The target is a BTB domain-containing protein from the apple scab fungus Venturia inaequalis, possibly just one domain of it. The site is a largely helical surface bordered by a strand and loops, mixing hydrophobic and acidic side chains.

Target sequence: MEAELHVPSTEDLQNSAHVIVEIGPEKKPFNVVKWILCHHSDYFRKAFGFDGLEAKSNTITLEDVDETTFQHFLRYIYLQKLPFDVADWRKIDVGKLEEAARLFIFAEIYDLIELRRHCVQVFILAEQNGVWISSKGDLSILSLVFNNVPETSSLYRLLADIEVYKLTLETEEKTRMWIEAVPTSLVVRKLSLESDGDRDRRKGQVLYPCVYHEHDSYAHRENCPAEDKFF

The binder is a nanobody, numbered sequentially along its chain, and it starts as: QVQLVETGGGLVQPGGSLKLSCAASGSIYRFPTVGWYRQAPGKQRELVATMALYGRTNSEDSVKGRFTISRDNAKNTVYLQMNSLKPEDTAVYYCNARRDSSSSGQYWGQGTQVTVSS

A model of the two together, with the target as the first chain:
């Protein structure tokens, strides 16, 4: 089943304790409703659990998380809303894609599977509407993702498949820049594909978004809001 | 749960170099901060160097310019390159990986001895 908007229990409403999450090297404090935070993250649930040191102090520090990313995460858990308007793809630019990538990396680190799905969907919609990272010459987002998530992650796989199957490198200069920005394994994949003639057949597989949505059940896949209903 | 194992320590003369390695038993991508700490006999454990998410580094003043932290996330390994070693660098060096500042969000290795003497 796809996770639904959380409806607080009677106990949640009666127990509205807050915790402090300090963000970045300056330890900027954010006062967060404990049950909301813990509902969305197994990581925070365990950290603020009955026996945890953070449960006794009600404080945890995420020294490497940037303030903008954490604010987007808070908006997501309180409002169930992405940090950008994915319904208006024309407003998705390189800056929004970078914010979505950083939020995805945050979601990978702190075990936020629903947030990962929404961040990946931002990239799927961008690709489908011609807002491509590599075709616009901005390779920094590729480097950001490929260096900071494992190759098994959904966003890694999506971007790798786009680069291998859909990107056409127009010049020697663009090819050189691309090779420096991506893992060697992707260069090998792209060269292997060009040599065996399977390229057009494999393009169709990259266009099927549910490959990248981390569905954990048949019922969840059948109820995917991103599949079919947006195309 | 991650286990961290340090290697590369040993005896070295002043002015020499060592490279410490820290191998993680699982994926290190979930630990935005990695670091090296050291503890000399009779002293408290002190920070040597950290690397934050996206590569920003911080080093204790006494090692700046001499020690360089790096990480290879694909190999689940953290490194400390130590150059221009001095006798006061003698300590047990510990690798640290953390998701946050809490004790439950951190993992430590067992340490590796570095001895700098003539």
């Amino acid at each position: 089943m796809e996770a639904e908007l959380h409806v607080p229990s009677t106990e949640d409403l009666q127990n509205s304790a807050h915790v402090i999450v300090e963000i970045g090297p300056e330890k900027k404090p954010f006062n967060v409703v404990k049950w909301i935070l813990c509902h969305h993250s197994d990581y925070f649930r365990k950290a603020f659990g009955f026996d945890g040191l953070e449960a006794k102090s009600n404080t945890i520090t995420l020294e490497d998380v940037d303030e903008t990313t954490f604010q987007h995460f808070l908006r997501y858990i309180y409002l169930q809303k992405l940090p950008f308007d994915v319904a208006d793809w024309r407003k998705i630019d390189v800056g929004k894609l970078e914010e979505a990538a950083r939020l995805f990396i945050f979601a990978e680190i702190y075990d936020l599977i629903e947030l990962r799905r929404h961040c990946v969907q931002v990239f799927i919609l961008a690709e489908q509407n011609g807002v491509w990272i590599s075709s616009k010459g901005d390779l920094s987002i590729l480097s950001l993702v490929f260096n900071n998530v494992p190759e098994t992650s959904s966003l890694y796989r999506l971007l790798a498949d786009i680069e291998v199957y859909k990107l056409t490198l127009e010049t020697e200069e663009k090819t050189r820049m691309w090779i420096e920005a991506v893992p060697t394994s992707l260069v090998v994949r792209k060269l292997s594909l060009e040599s065996d003639g399977d390229r057009d057949r494999r393009k169709g597989q990259v266009l099927y978004p549910c490959v990248y949505h981390e569905h954990d059940s048949y019922a969840h896949r059948e109820n995917c809001p991103a599949e079919d209903k947006f195309f | 749960q991650v286990q961290l194992v340090e290697t590369g320590g040993g005896l070295v003369q002043p002015g020499g170099s060592l490279k410490l390695s820290c191998a993680a038993s699982g994926s290190i991508y979930r630990f935005p901060t990695v670091g090296w700490y050291r503890q000399a006999p009779g002293k408290q454990r002190e920070l040597v160097a950290t690397m934050a998410l996206y590569g920003r580094t911080n080093s204790e003043d006494s090692v700046k310019g001499r020690f360089t932290i790096s990480r290879d996330n694909a190999k689940n390994t953290v490194y400390l390159q130590m150059n221009s070693l001095k006798p006061e660098d003698t300590a047990v060096y510990y690798c640290n990986a953390r998701r946050d500042s809490s004790s439950s969000g951190q993992y430590w290795g067992q340490g590796t001895q570095v001895t700098v003497s003539s």

All structures and outcomes here are computed, not measured, and changes in binding reflect how a structure prediction model rates each variant's interface. At the start, the binder's CDR1 lies by target I109, D111 and N148 to P150, its CDR2 by D64, I105 and L144, and its CDR3 by Y43, E54 and the strand around T61. Every substitution is made in the binder, on the running best.

The first step is S to L at position 102 in CDR3, where serine hydrogen-bonds to target E54 and rests against it. The variant gains predicted affinity and becomes the running best. Leucine lies against target A47 and I60, and this nonpolar contact appears to outweigh the lost hydrogen bond. Binder R56 also loses its salt bridge to target D64, while binder D100 is no longer near the like-charged E54.

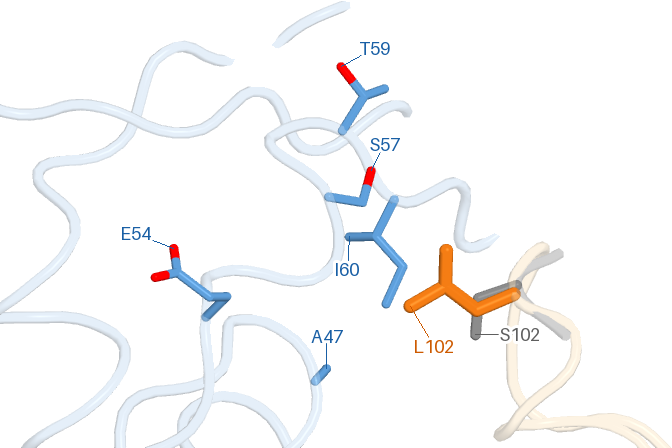
S to L at position 102 near target A47, E54 and I60, with the old side chain gray, the new one orange and target residues blue. In every panel, a dashed line is a polar contact in that particular model; a bond that most other predictions lack is treated as absent in the text.

Next comes D to G at position 100, whose aspartate hydrogen-bonds to target Y43 and leans on I60. The prediction is better than for the running best, and glycine is carried forward. It only grazes the target, but neighboring binder R99 gains packing against I109 and Y110, and its backbone hydrogen bond moves from Y110 to Y43. Glycine's flexibility may let the loop settle more favorably, even though binder T33 loses a hydrogen bond to target D64.

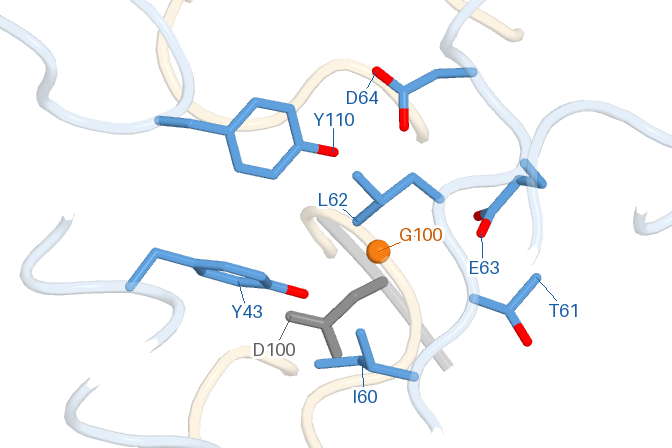
D to G at position 100, with target Y43, I60, T61 and Y110.

The third step makes S to Y at position 101. This serine sits against target T61, pairing with it backbone to backbone and making a further hydrogen bond to its main chain. Predicted binding worsens sharply, and the model cannot place the binder with confidence. An aromatic ring is probably too bulky for such a close approach to the strand.

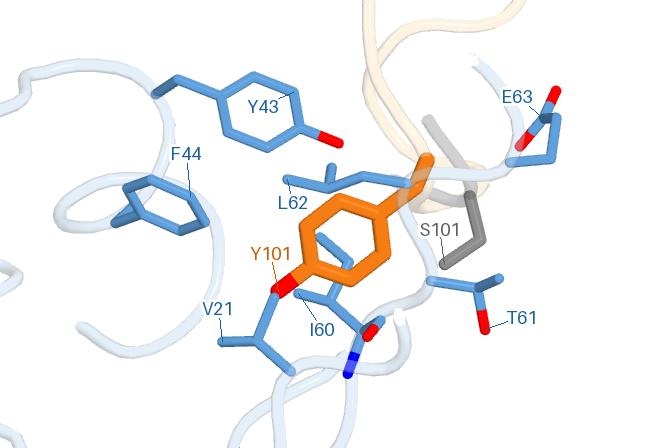
S to Y at position 101, laid onto the earlier design's pose, with target Y43, I60, T61 and L62.

The same serine, still paired with target T61, is the subject of S to I at position 101. This variant is predicted to engage the target far less strongly than the running best, again without a reliable pose. Isoleucine branches close to the backbone and has no hydroxyl, either of which could disturb the pairing. Serine stays.

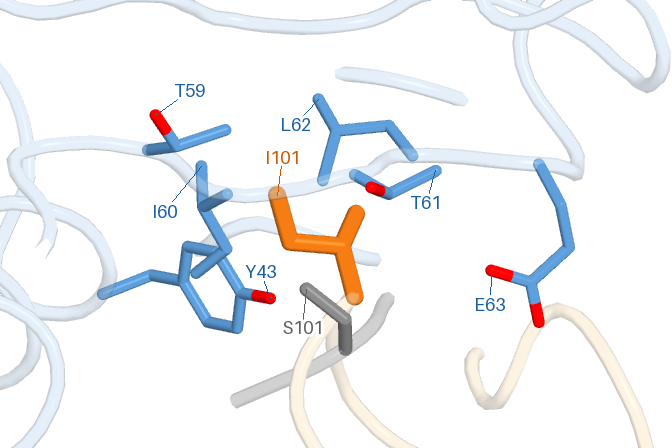
S to I at position 101, laid onto the earlier design's pose, with target I60, T61 and L62.

In CDR1, Y to F at position 29 alters a ring that rests on target N148, V149 and P150. The variant loses predicted affinity and is dropped. Phenylalanine touches the same residues, so the contacts do not explain the loss.

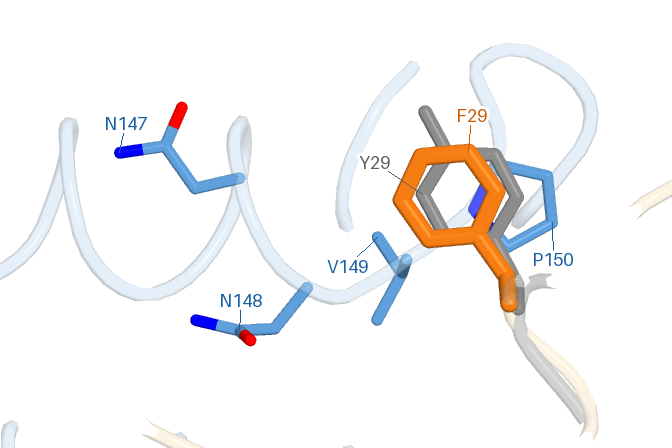
Y to F at position 29, with target N148, V149 and P150.

The sixth step is S to G at position 103 in CDR3, where serine hydrogen-bonds to target E54 through both backbone and side chain. The computed result is far worse than the running best. Glycine merely brushes target L53 and E54, and binder R99 gives up the contacts it gained in the second step. Although binder S101 picks up a bond to E54, the serine at 103 seems to be needed to hold the loop in place.

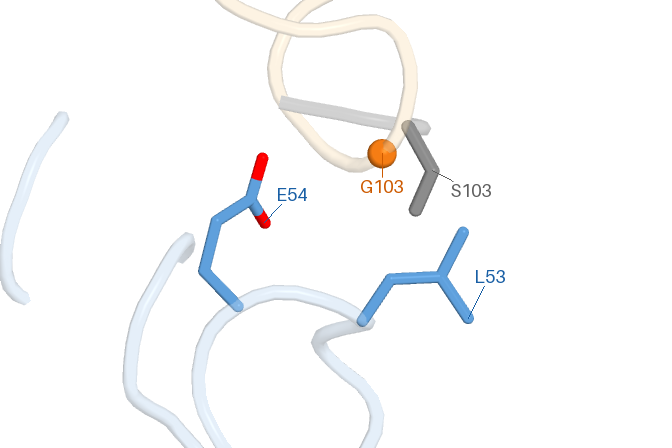
S to G at position 103, with target L53 and E54.

The seventh step combines Y to I at position 29 with R to K at position 30. The tyrosine lies on target N148, V149 and P150, and the arginine forms a salt bridge with D111. Predicted binding improves, and both substitutions enter the running best. Isoleucine covers the same patch, while lysine keeps the salt bridge and adds a hydrogen bond to the backbone of target E108. Binder T33 and the backbone of binder L53 also gain hydrogen bonds to target D64. CDR1 and CDR2 may be better seated, but neither substitution can be credited alone.

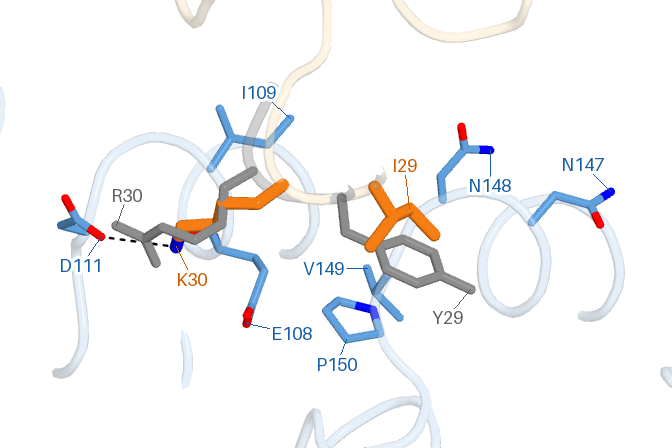
Y to I at position 29 and R to K at position 30, with target E108, D111, N148, V149 and P150.

Next, Y to W at position 54 in CDR2 comes with G to R at position 100. The tyrosine nestles against target R102, I105, L144 and N148, while the glycine lightly touches Y43, Y110 and T61 to E63. The variant is expected to engage the target much more weakly than the running best, and no dependable pose emerges. Both substitutions add bulk, and either could be responsible.

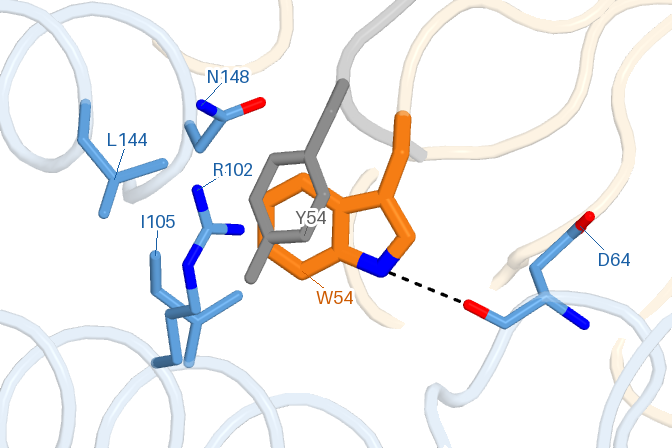
Y to W at position 54, with target R102, I105, L144 and N148.

The ninth step is L to N at position 102, where leucine now lies against target Y43, K46 and A47. The variant loses predicted affinity, so leucine remains. Asparagine hydrogen-bonds to Y43 and touches I60, and the backbone bond of binder R99 returns from Y43 to Y110. As with the original serine, a polar bond seems a poor exchange for nonpolar packing here.

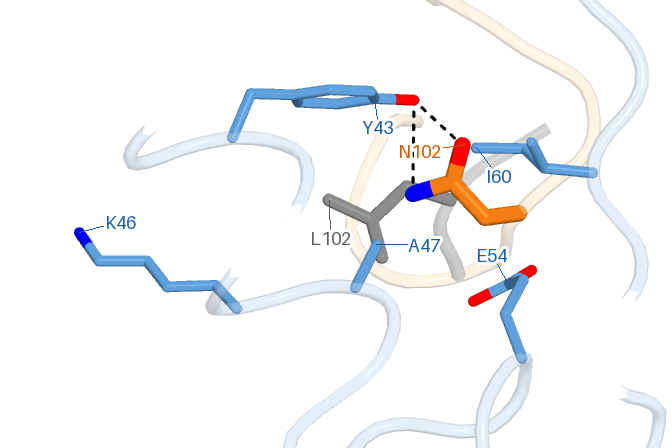
L to N at position 102, with target Y43, K46, A47 and I60.

With G to V at position 100, a branched side chain replaces the glycine that skims target Y43, Y110 and the strand. The prediction falls far below the running best, and the binder's placement is uncertain. Valine may crowd its surroundings or restrict a backbone shape that glycine allows.

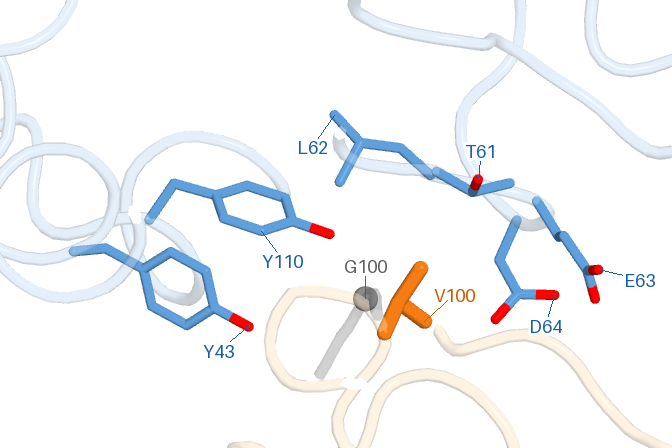
G to V at position 100, with target Y43, T61, L62 and Y110.

The eleventh step pairs K to R at position 30 with G to S at position 100. The lysine holds target D111 and the backbone of E108, and the glycine has only glancing contacts. Modelled binding worsens greatly. Arginine keeps the lysine's bonds, adds a salt bridge to E108 and touches P150, but approaches the like-charged target R116. Serine takes up the old aspartate's contacts with Y43 and I60, and binder R99 again switches its backbone bond to Y110. That echo makes serine a suspect, though the substitutions are not separated.

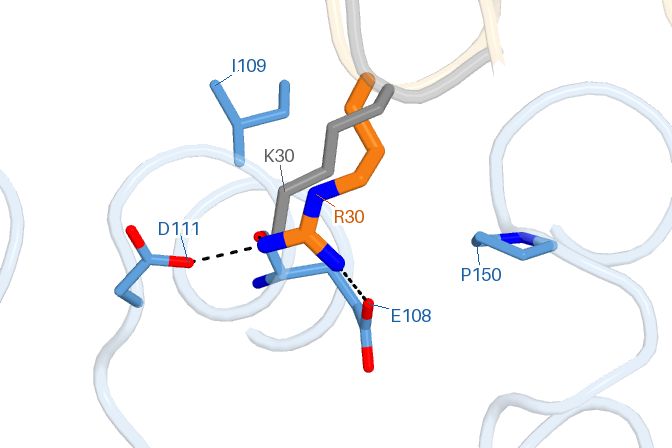
K to R at position 30, with target E108, I109, D111 and P150.

Then K to M at position 30 removes the charge that pairs with target D111 and the group that bonds to E108's backbone. The variant is predicted to engage the target about as strongly as the running best, which keeps its lysine. Methionine lies against E108 and P150, suggesting that packing by a long side chain can stand in for the salt bridge.

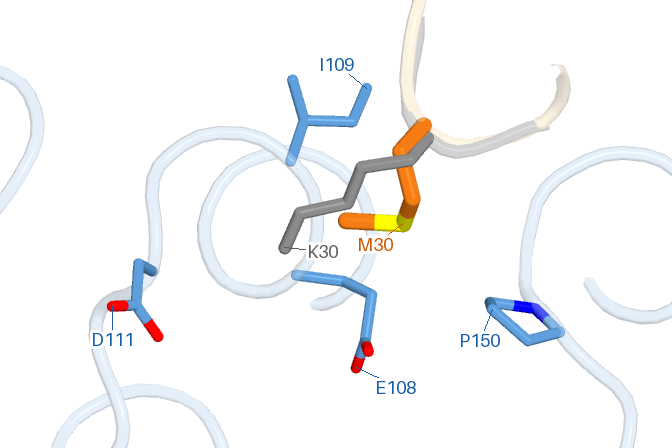
K to M at position 30, with target E108, D111 and P150.

The thirteenth step joins R to Y at position 99 and L to S at position 102. The arginine packs against and hydrogen-bonds to target Y43 and I109 and forms a salt bridge with D111, while the leucine covers Y43, K46 and A47. The variant loses much of its predicted affinity and has no trustworthy pose. Serine at 102 is compatible with a pose in the starting design, so losing the arginine plausibly matters, but its share is unknown.

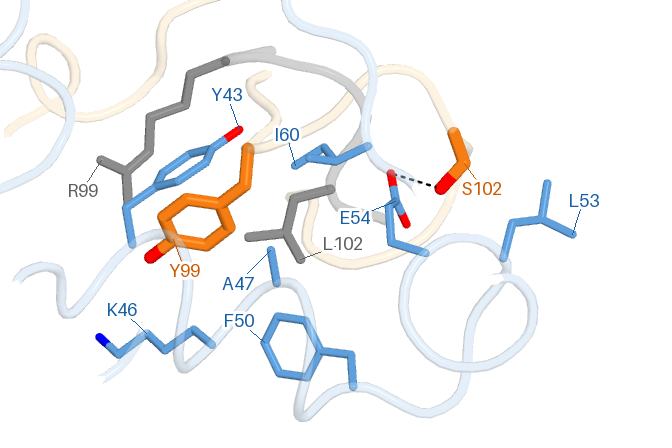
R to Y at position 99 and L to S at position 102, with target Y43, K46, A47 and E54.

In CDR1, P to L at position 32 replaces a proline that sits against target D64 and I109. The computed outcome is far worse than the running best, with no convincing placement. Proline's compact ring may both fit this spot and fix the shape of the loop.

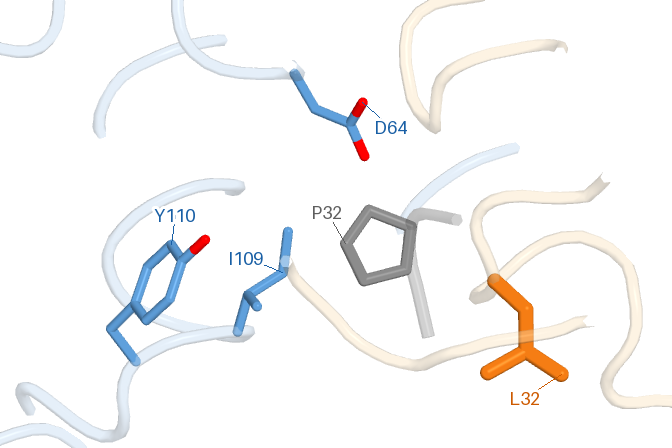
P to L at position 32, with target D64, I109 and Y110.

The fifteenth step makes G to A at position 100 and S to T at position 101, enlarging the glycine that grazes target Y43 and the serine paired with T61. Predicted binding worsens markedly. Alanine touches I60, and threonine keeps the backbone pairing but loses serine's additional bond to T61. Binder R99 again trades Y43 for Y110, and binder T33 loses a bond to target E63. This stretch seems sensitive even to added methyl groups, though either one could be the cause.

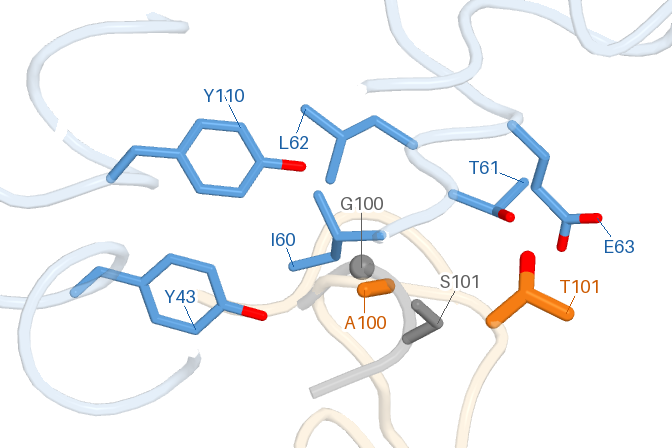
G to A at position 100 and S to T at position 101, with target Y43, I60 and T61.

In CDR2, A to N at position 52 changes a residue that only just reaches target D64. The variant is predicted to engage the target far less strongly than the running best, and its pose is unresolved. The larger side chain might disturb the bonds that binder T33 and L53 make to D64.

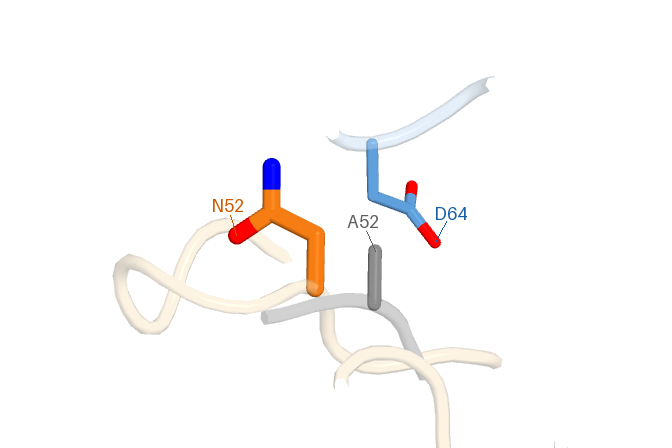
A to N at position 52, with target D64.

The seventeenth step is P to R at position 32, again replacing the proline against target D64 and I109. The variant suffers a large loss of predicted affinity and cannot be placed reliably. A positive charge near D64 might seem attractive, but arginine, like leucine, probably sacrifices proline's compactness and rigidity.

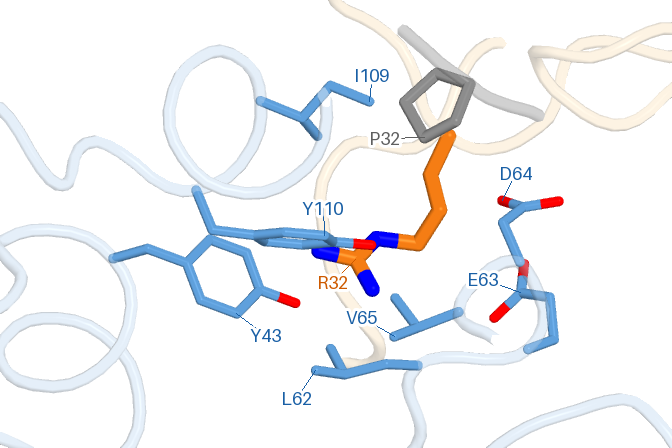
P to R at position 32, laid onto the earlier design's pose, with target E63, D64, I109 and Y110.

The best design overall comes from the seventh step and carries I29, K30, G100 and L102. It is predicted to bind far better than the start, with a confidently modelled interface.

Final sequence: QVQLVETGGGLVQPGGSLKLSCAASGSIIKFPTVGWYRQAPGKQRELVATMALYGRTNSEDSVKGRFTISRDNAKNTVYLQMNSLKPEDTAVYYCNARRGSLSSGQYWGQGTQVTVSS

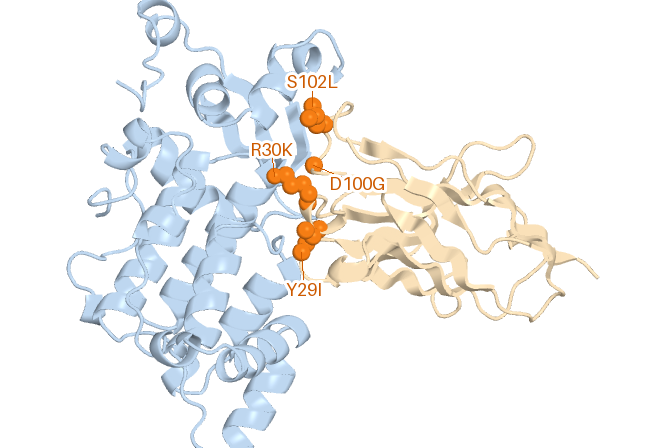
The whole final complex, with the target pale blue, the binder pale orange and the side chains that differ from the start as orange spheres.

Against this target, the predictions favor a precisely shaped CDR3: glycine at 100, serine at 101 against the target's T61, a hydrophobic leucine at 102 on its Y43, K46 and A47, and serine at 103 bonding to its E54. Binder R99 links target Y43, I109 and D111, and its backbone bond to Y43 is a useful sign, since every variant that trades it for Y110 is predicted to bind worse.

In CDR1, they favor proline at 32, accept isoleucine at 29 on target N148 to P150, and allow lysine or methionine at 30. In CDR2, they favor alanine over asparagine at 52. Binder Y54 packs against target R102, I105, L144 and N148, and binder T33, L53 and R98 engage target E63 and D64, though none of these is tested alone. The modelled results argue against added bulk at 32, 52, 100 and 101, a polar residue at 102, phenylalanine at 29, and removing the side chain at 103.